The target was ribosome hibernation promoting factor from Myxococcota.

Target sequence: MRINFTFRHLEPSDGIKSYATEKVARLQKFLRAPLTAEVTVATERHLHQVDVSVVCEGQRYAATEESEDMYASIDMVLDKIDRQVRSRKDAETAKMRHAHESVHLGKHGA

Starting binder sequence: GPIVVDDDQIPEVYRELMREYERRRRQPGPSELEEKFLRIMRVIMRFLEPDGYDPDNPELRDRLKRWLAYALRLRERIRREQQ

Predicted starting complex, target first:
Amino acid sequence: MRINFTFRHLEPSDGIKSYATEKVARLQKFLRAPLTAEVTVATERHLHQVDVSVVCEGQRYAATEESEDMYASIDMVLDKIDRQVRSRKDAETAKMRHAHESVHLGKHGA
Amino acid sequence: GPIVVDDDQIPEVYRELMREYERRRRQPGPSELEEKFLRIMRVIMRFLEPDGYDPDNPELRDRLKRWLAYALRLRERIRREQQ
Repeated sequence: MRINFTFRHLEPSDGIKSYATEKVARLQKFLRAPLTAEVTVATERHLHQVDVSVVCEGQRYAATEESEDMYASIDMVLDKIDRQVRSRKDAETAKMRHAHESVHLGKHGA
Repeated sequence: GPIVVDDDQIPEVYRELMREYERRRRQPGPSELEEKFLRIMRVIMRFLEPDGYDPDNPELRDRLKRWLAYALRLRERIRREQQ
């Protein structure tokens, strides 16, 4: 697992890096190959934006999120990434279910 | 006005928000604001998992209160836009 951070309009923060690393590490546990992540943190007035790009086994997942709380933005953006990973898996499961339903439609139509 | 959640309000506020979360997550075609509400609620649920949350840690408790207040503000905005 490799994570690169970019801080825009705020000083680099070890607290933010540590928190985001912990959350990305949880994502890594569900991936069978090492991920590479690019994390950009930006602050503009009262909003904290977090942009994440994850690459694992040639698959790219990206999301952005913002809120009034930096840690909420980190958790919410990683929830978006997690849901993209699950959505890809659900689409694969749906293809398998459709194949089974085609057999049932054959029985049904016969 | 700013919404603030006090320590003694945490259980009731969380239960109220979870009831709304359960109702809304099953509805088709959520708005962008509704999706954000659902997302912060999932974040709160994961944060409260037994292995991670220590209610005696003031930093974690303050973070939870801020997140609950944020979820309440999102719910209020959603209700206004839908009425």

All structures and outcomes described here were computed predictions, and none was checked by experiment.

The first design made the substitution Arg66Lys in binder helix 3, where the arginine formed a salt bridge with Asp69 in a target loop. When introduced into this binder, it had no appreciable effect on predicted binding, and the starting sequence remained the incumbent, the best design so far. Lys66 only grazed Asp69, while binder Tyr70 gained packing against target Glu68, which may have offset the lost bridge.

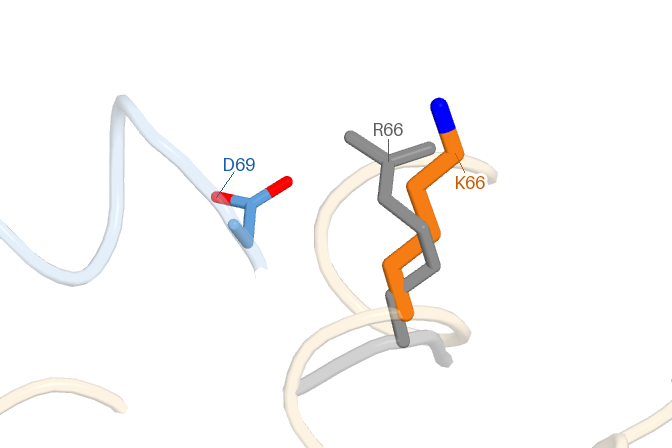
Arg66Lys is shown beside target Asp69, with the old side chain gray, the new one orange and the target residue blue. Each close-up shows one of several predicted models, with close polar atoms joined by dashes; the text goes by what most predictions agree on, which may be fewer bonds.

Ile40Phe enlarged a residue in binder helix 2 that rested against Met76 on a target helix. Predicted binding by this variant trailed that of the incumbent, so it was dropped. Phe40 touched target Ala72 as well as Met76, and binder Tyr70 again picked up target Glu68. Extra contact was no guarantee of a better fit, and the rigid ring was probably too bulky here.

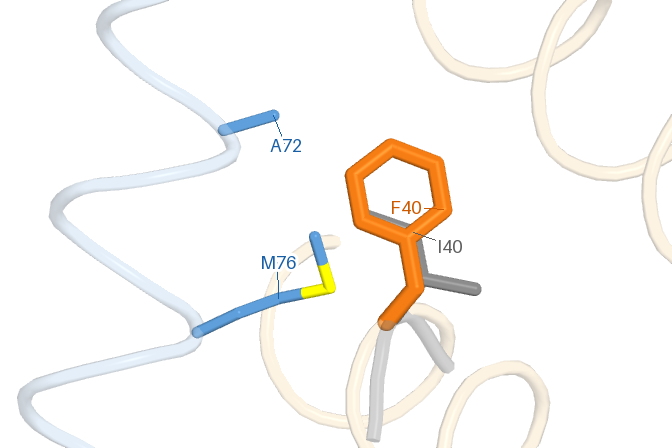
Ile40Phe is shown with target Ala72 and Met76.

Arg63Trp and Trp67Met came together in binder helix 3, where Arg63 had brushed target Tyr19 and Trp67 had packed against target Ala72. The variant's modelled grip was far looser than before, and both substitutions were discarded. It could not be placed on the target with confidence. Losing the broad ring at 67 or adding one at 63 might have been responsible.

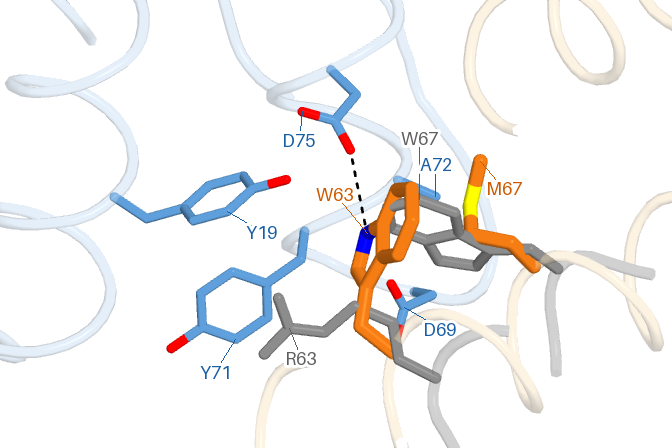
Arg63Trp and Trp67Met are shown with target Tyr19, Asp69, Tyr71, Ala72 and Asp75.

Lys36Trp replaced a lysine in binder helix 2 that formed a salt bridge with target Glu65, hydrogen-bonded to the backbone of Glu66 and leaned on Met76. Introducing it sharply lowered predicted affinity, and the lysine stayed. No reliable bound arrangement emerged. Tryptophan presumably could not stand in for a slender, positively charged side chain beside these acidic residues.

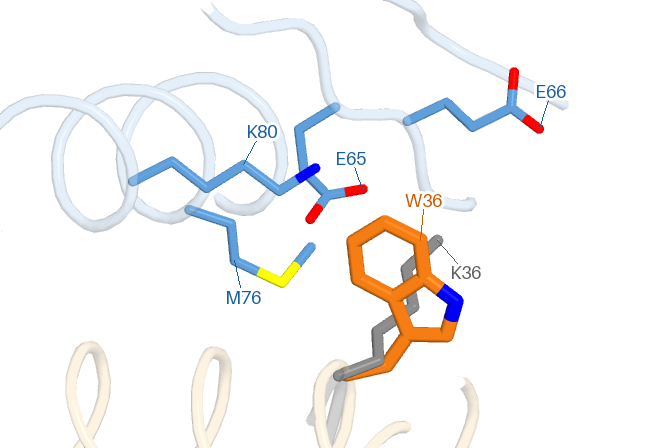
Lys36Trp, overlaid on the earlier design's pose, is shown with target Glu65, Glu66, Met76 and Lys80.

Ile40Leu returned to the binder isoleucine that lay against target Met76. This substitution improved predicted binding, and the design became the incumbent. Leu40 still packed against Met76, and binder Arg39 lost its salt bridge to target Asp79, so the contacts did not explain the gain. Leucine is as large as isoleucine but branches farther from the backbone, which may have suited the helix without adding phenylalanine's bulk.

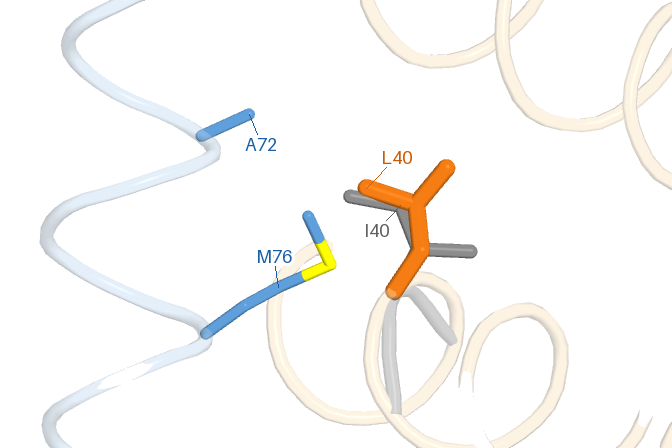
Ile40Leu is shown with target Ala72 and Met76.

Arg63Met changed a binder residue that, in the new incumbent, packed against target Tyr71. Computed binding resembled that of the incumbent, which kept its place. Met63 lay against Tyr71 too, suggesting that this contact needed a long, flexible side chain more than a charge.

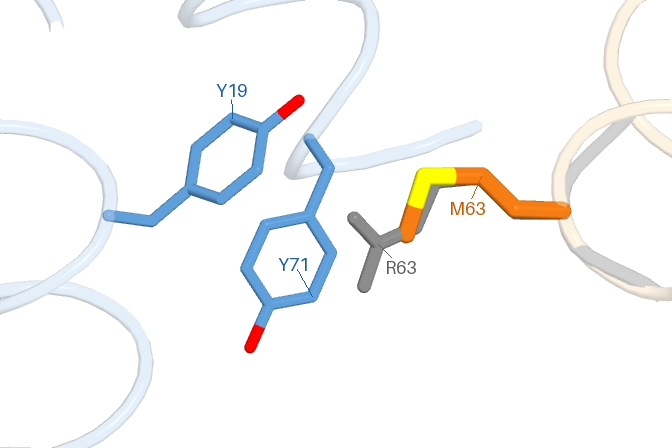
Arg63Met is shown with target Tyr19 and Tyr71.

Tyr70Ala removed a ring in binder helix 3 that sat against target Ser67 and Glu68. The variant's predicted hold on the target was much weaker, and it was set aside. Ala70 made no lasting contact with the target, probably because a methyl group could not span the space the ring had filled.

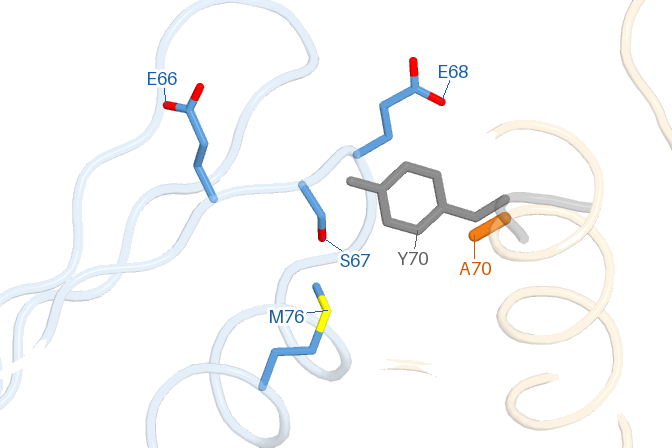
Tyr70Ala is shown with target Glu66, Ser67, Glu68 and Met76.

The next design combined Arg42Met in binder helix 2 with Arg73Gly in helix 3. Arg42 had formed a salt bridge with target Asp79 and packed against the like-charged target Arg83, while Arg73 had paired with target Glu68. Introducing both greatly reduced computed affinity, and neither was kept. The binder's placement became uncertain. Lost charge pairing and glycine's tendency to loosen helices were plausible causes, but their effects could not be separated.

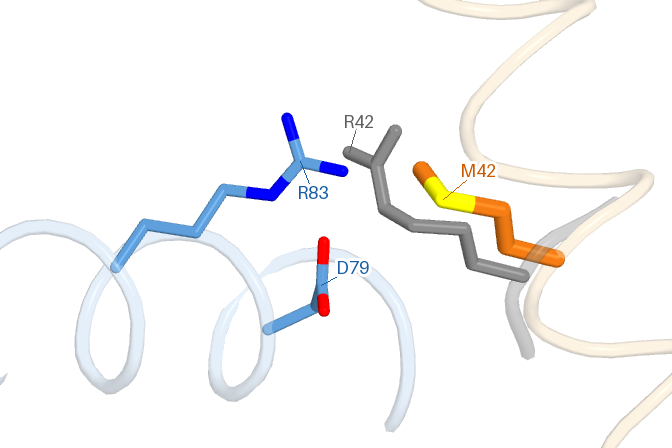
Arg42Met is shown with target Asp79 and Arg83.

Tyr70Phe took only the hydroxyl from the binder ring that touched target Ser67 and Glu68. In this binder it improved predicted binding, and it joined Leu40 in the incumbent. Phe70 kept Ser67 and exchanged Glu68 for target Ala72 and Met76. Elsewhere, binder Lys36 picked up packing against Met76, and binder Arg46 came near the like-charged target Arg26. The less polar ring probably settled more comfortably onto the target's hydrophobic patch, while keeping the reach that alanine lacked.

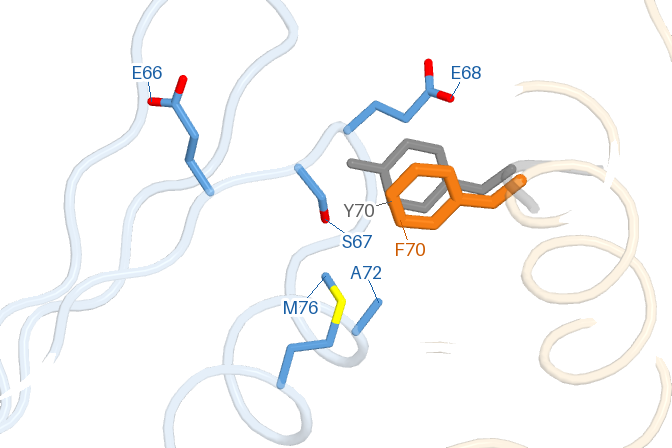
Tyr70Phe is shown with target Glu66, Ser67, Glu68, Ala72 and Met76.

Arg39Asp reversed a charge in binder helix 2. The arginine had formed a salt bridge with target Glu65 and lain along target Met76, Asp79 and the like-charged Lys80. Predicted binding fell far behind that of the incumbent, so Arg39 stayed. No dependable complex was modelled. Aspartate might have suited Lys80, but it was probably too short to preserve the packing and was likely repelled by Glu65 and Asp79.

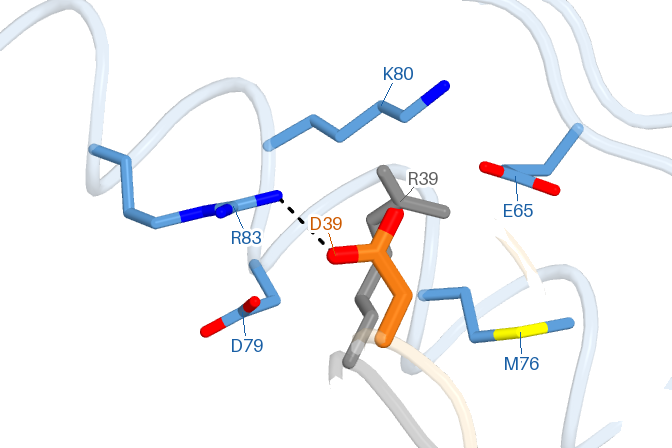
Arg39Asp is shown with target Glu65, Met76, Asp79, Lys80 and Arg83.

Arg66His revisited the binder's salt bridge to target Asp69. The variant's computed grip was far looser than before, and it was rejected. His66 hydrogen-bonded to Asp69 and packed against it, but binder Leu40 lost touch with target Met76. Since lysine had been tolerated in the starting design, the position seemed to prefer a long, positive side chain over a shorter, mostly neutral ring.

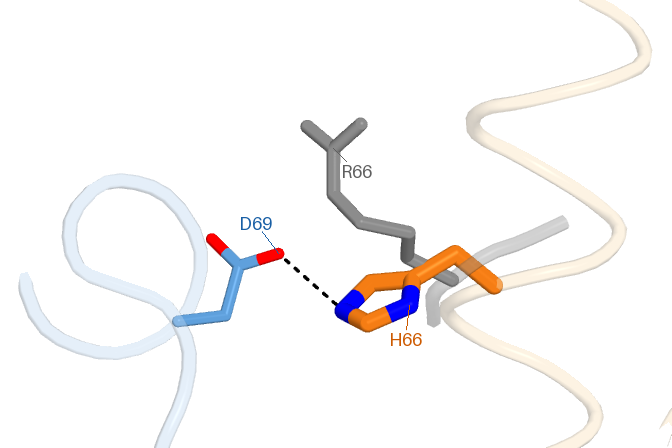
Arg66His is shown with target Asp69.

Arg42Leu replaced, on its own this time, the binder arginine that paired with target Asp79 and rested against Arg83. Introducing it lowered predicted affinity steeply, leaving the incumbent unchanged. There was no trustworthy pose to inspect, but the salt bridge was apparently worth more than any relief from repulsion by Arg83.

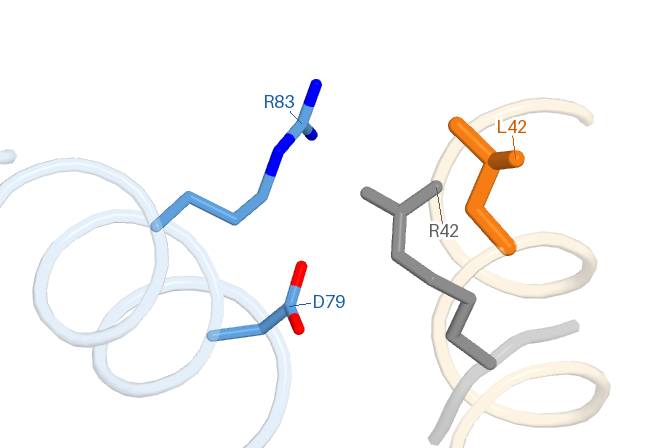
Arg42Leu is shown with target Asp79 and Arg83.

Leu40Phe put a ring in place of the binder leucine that contacted target Met76. When introduced into the incumbent, it severely impaired predicted binding, and leucine was retained. The variant found no convincing position on the target. Phenylalanine had now lost to both isoleucine and leucine, strengthening the inference that room here was limited.

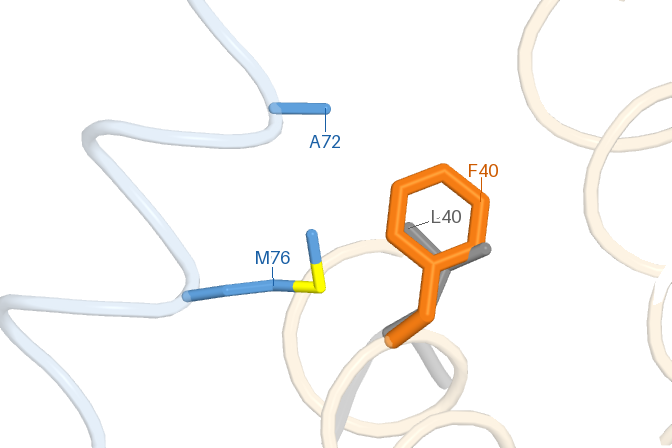
Leu40Phe is shown with target Ala72 and Met76.

Arg63Pro altered the residue in binder helix 3 that leaned on target Tyr71. Modelled binding lagged far behind that of the incumbent, and the design was dropped. Its bound arrangement was unresolved. Methionine had been tolerated here, so the likelier cause was not the lost charge but proline itself, which lacks the backbone amide hydrogen that helices rely on.

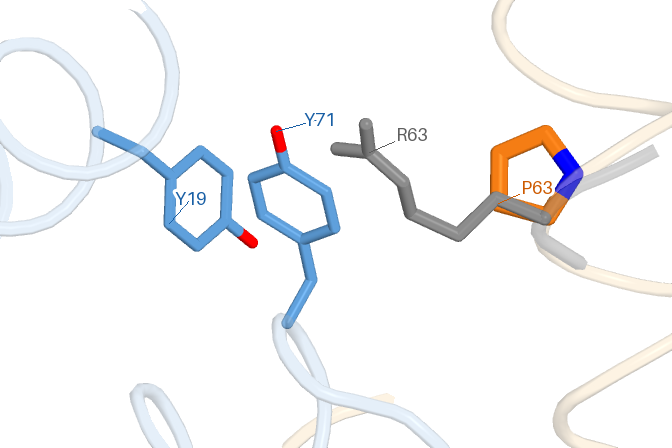
Arg63Pro, overlaid on the earlier design's pose, is shown with target Tyr19 and Tyr71.

Lys36Arg and Trp67Arg were made together. Binder Lys36 had engaged target Glu65, the Glu66 backbone and Met76, while binder Trp67 by now hydrogen-bonded to target Asp69 and covered Tyr71 and Ala72. The variant's predicted grip was much looser, and neither substitution was carried forward. No contacts could be assigned with confidence. Trading an aromatic ring for a charge was the more drastic change, although the bulkier arginine at 36 could also have contributed.

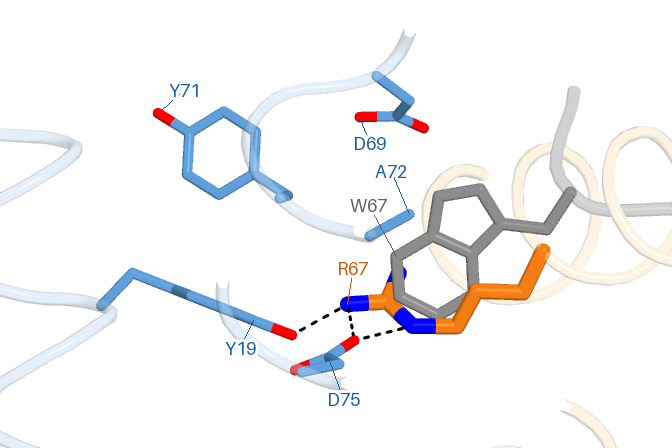
Trp67Arg is shown with target Tyr19, Asp69, Tyr71, Ala72 and Asp75.

Leu64Ala and Ile78Val trimmed residues in binder helix 3 that had no persistent contact with the target. Introducing the pair raised predicted affinity, and this design became the incumbent. Neither new residue made steady contact either, and binder Arg73 lost its salt bridge to target Glu68, so the contacts left the gain unexplained. Either substitution might have subtly changed how the binder's helices sat together.

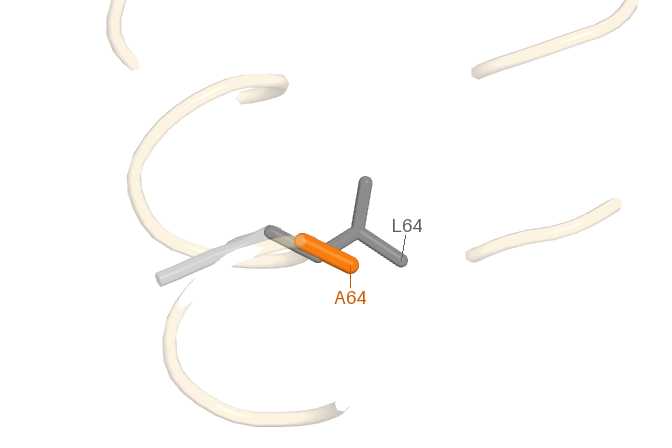
Leu64Ala is shown with no target residue near enough to draw.

That design was the best overall, carrying Ile40Leu, Leu64Ala, Tyr70Phe and Ile78Val. It was predicted to bind far better than the starting binder, and its interface was modelled with confidence.

Final binder sequence: GPIVVDDDQIPEVYRELMREYERRRRQPGPSELEEKFLRLMRVIMRFLEPDGYDPDNPELRDRAKRWLAFALRLRERVRREQQ

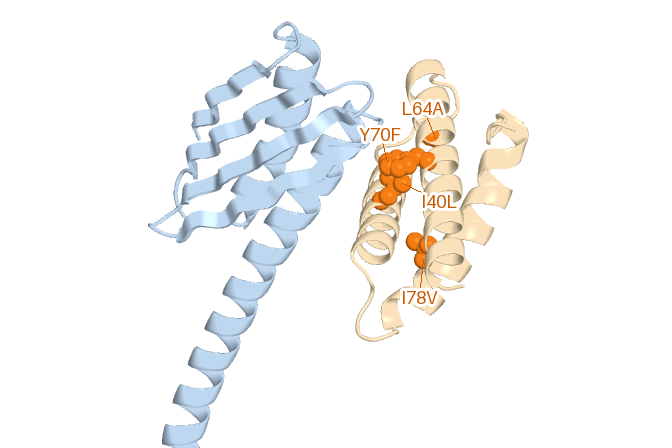
The whole final complex is shown with the target pale blue, the binder pale orange and the side chains that differ from the start as orange spheres.

Taken together, the predictions favored a binder that covered the target's hydrophobic patch at Ala72 and Met76 with well-fitted nonpolar side chains. Leucine did best of those tried at binder position 40, and phenylalanine at 70. Beside them, binder Trp67 covered target Tyr71 and Ala72, and binder Val43 met target Asp75 and Met76, although Trp67 was never changed alone and Val43 was never changed at all.

Around that patch, the predictions favored long, positive side chains facing the target's acidic residues: binder Lys36 and Arg39 at Glu65, Arg42 and the untested Arg46 at Asp79, and arginine or lysine at position 66 near Asp69. Binder position 63 accepted arginine or methionine against target Tyr71, and the best design managed without the salt bridge from Arg73. The changes to avoid were neutral or acidic replacements like those tried at binder positions 36, 39, 42 and 66, an aromatic ring at 40, loss of the ring at 70, and proline within the helix at 63.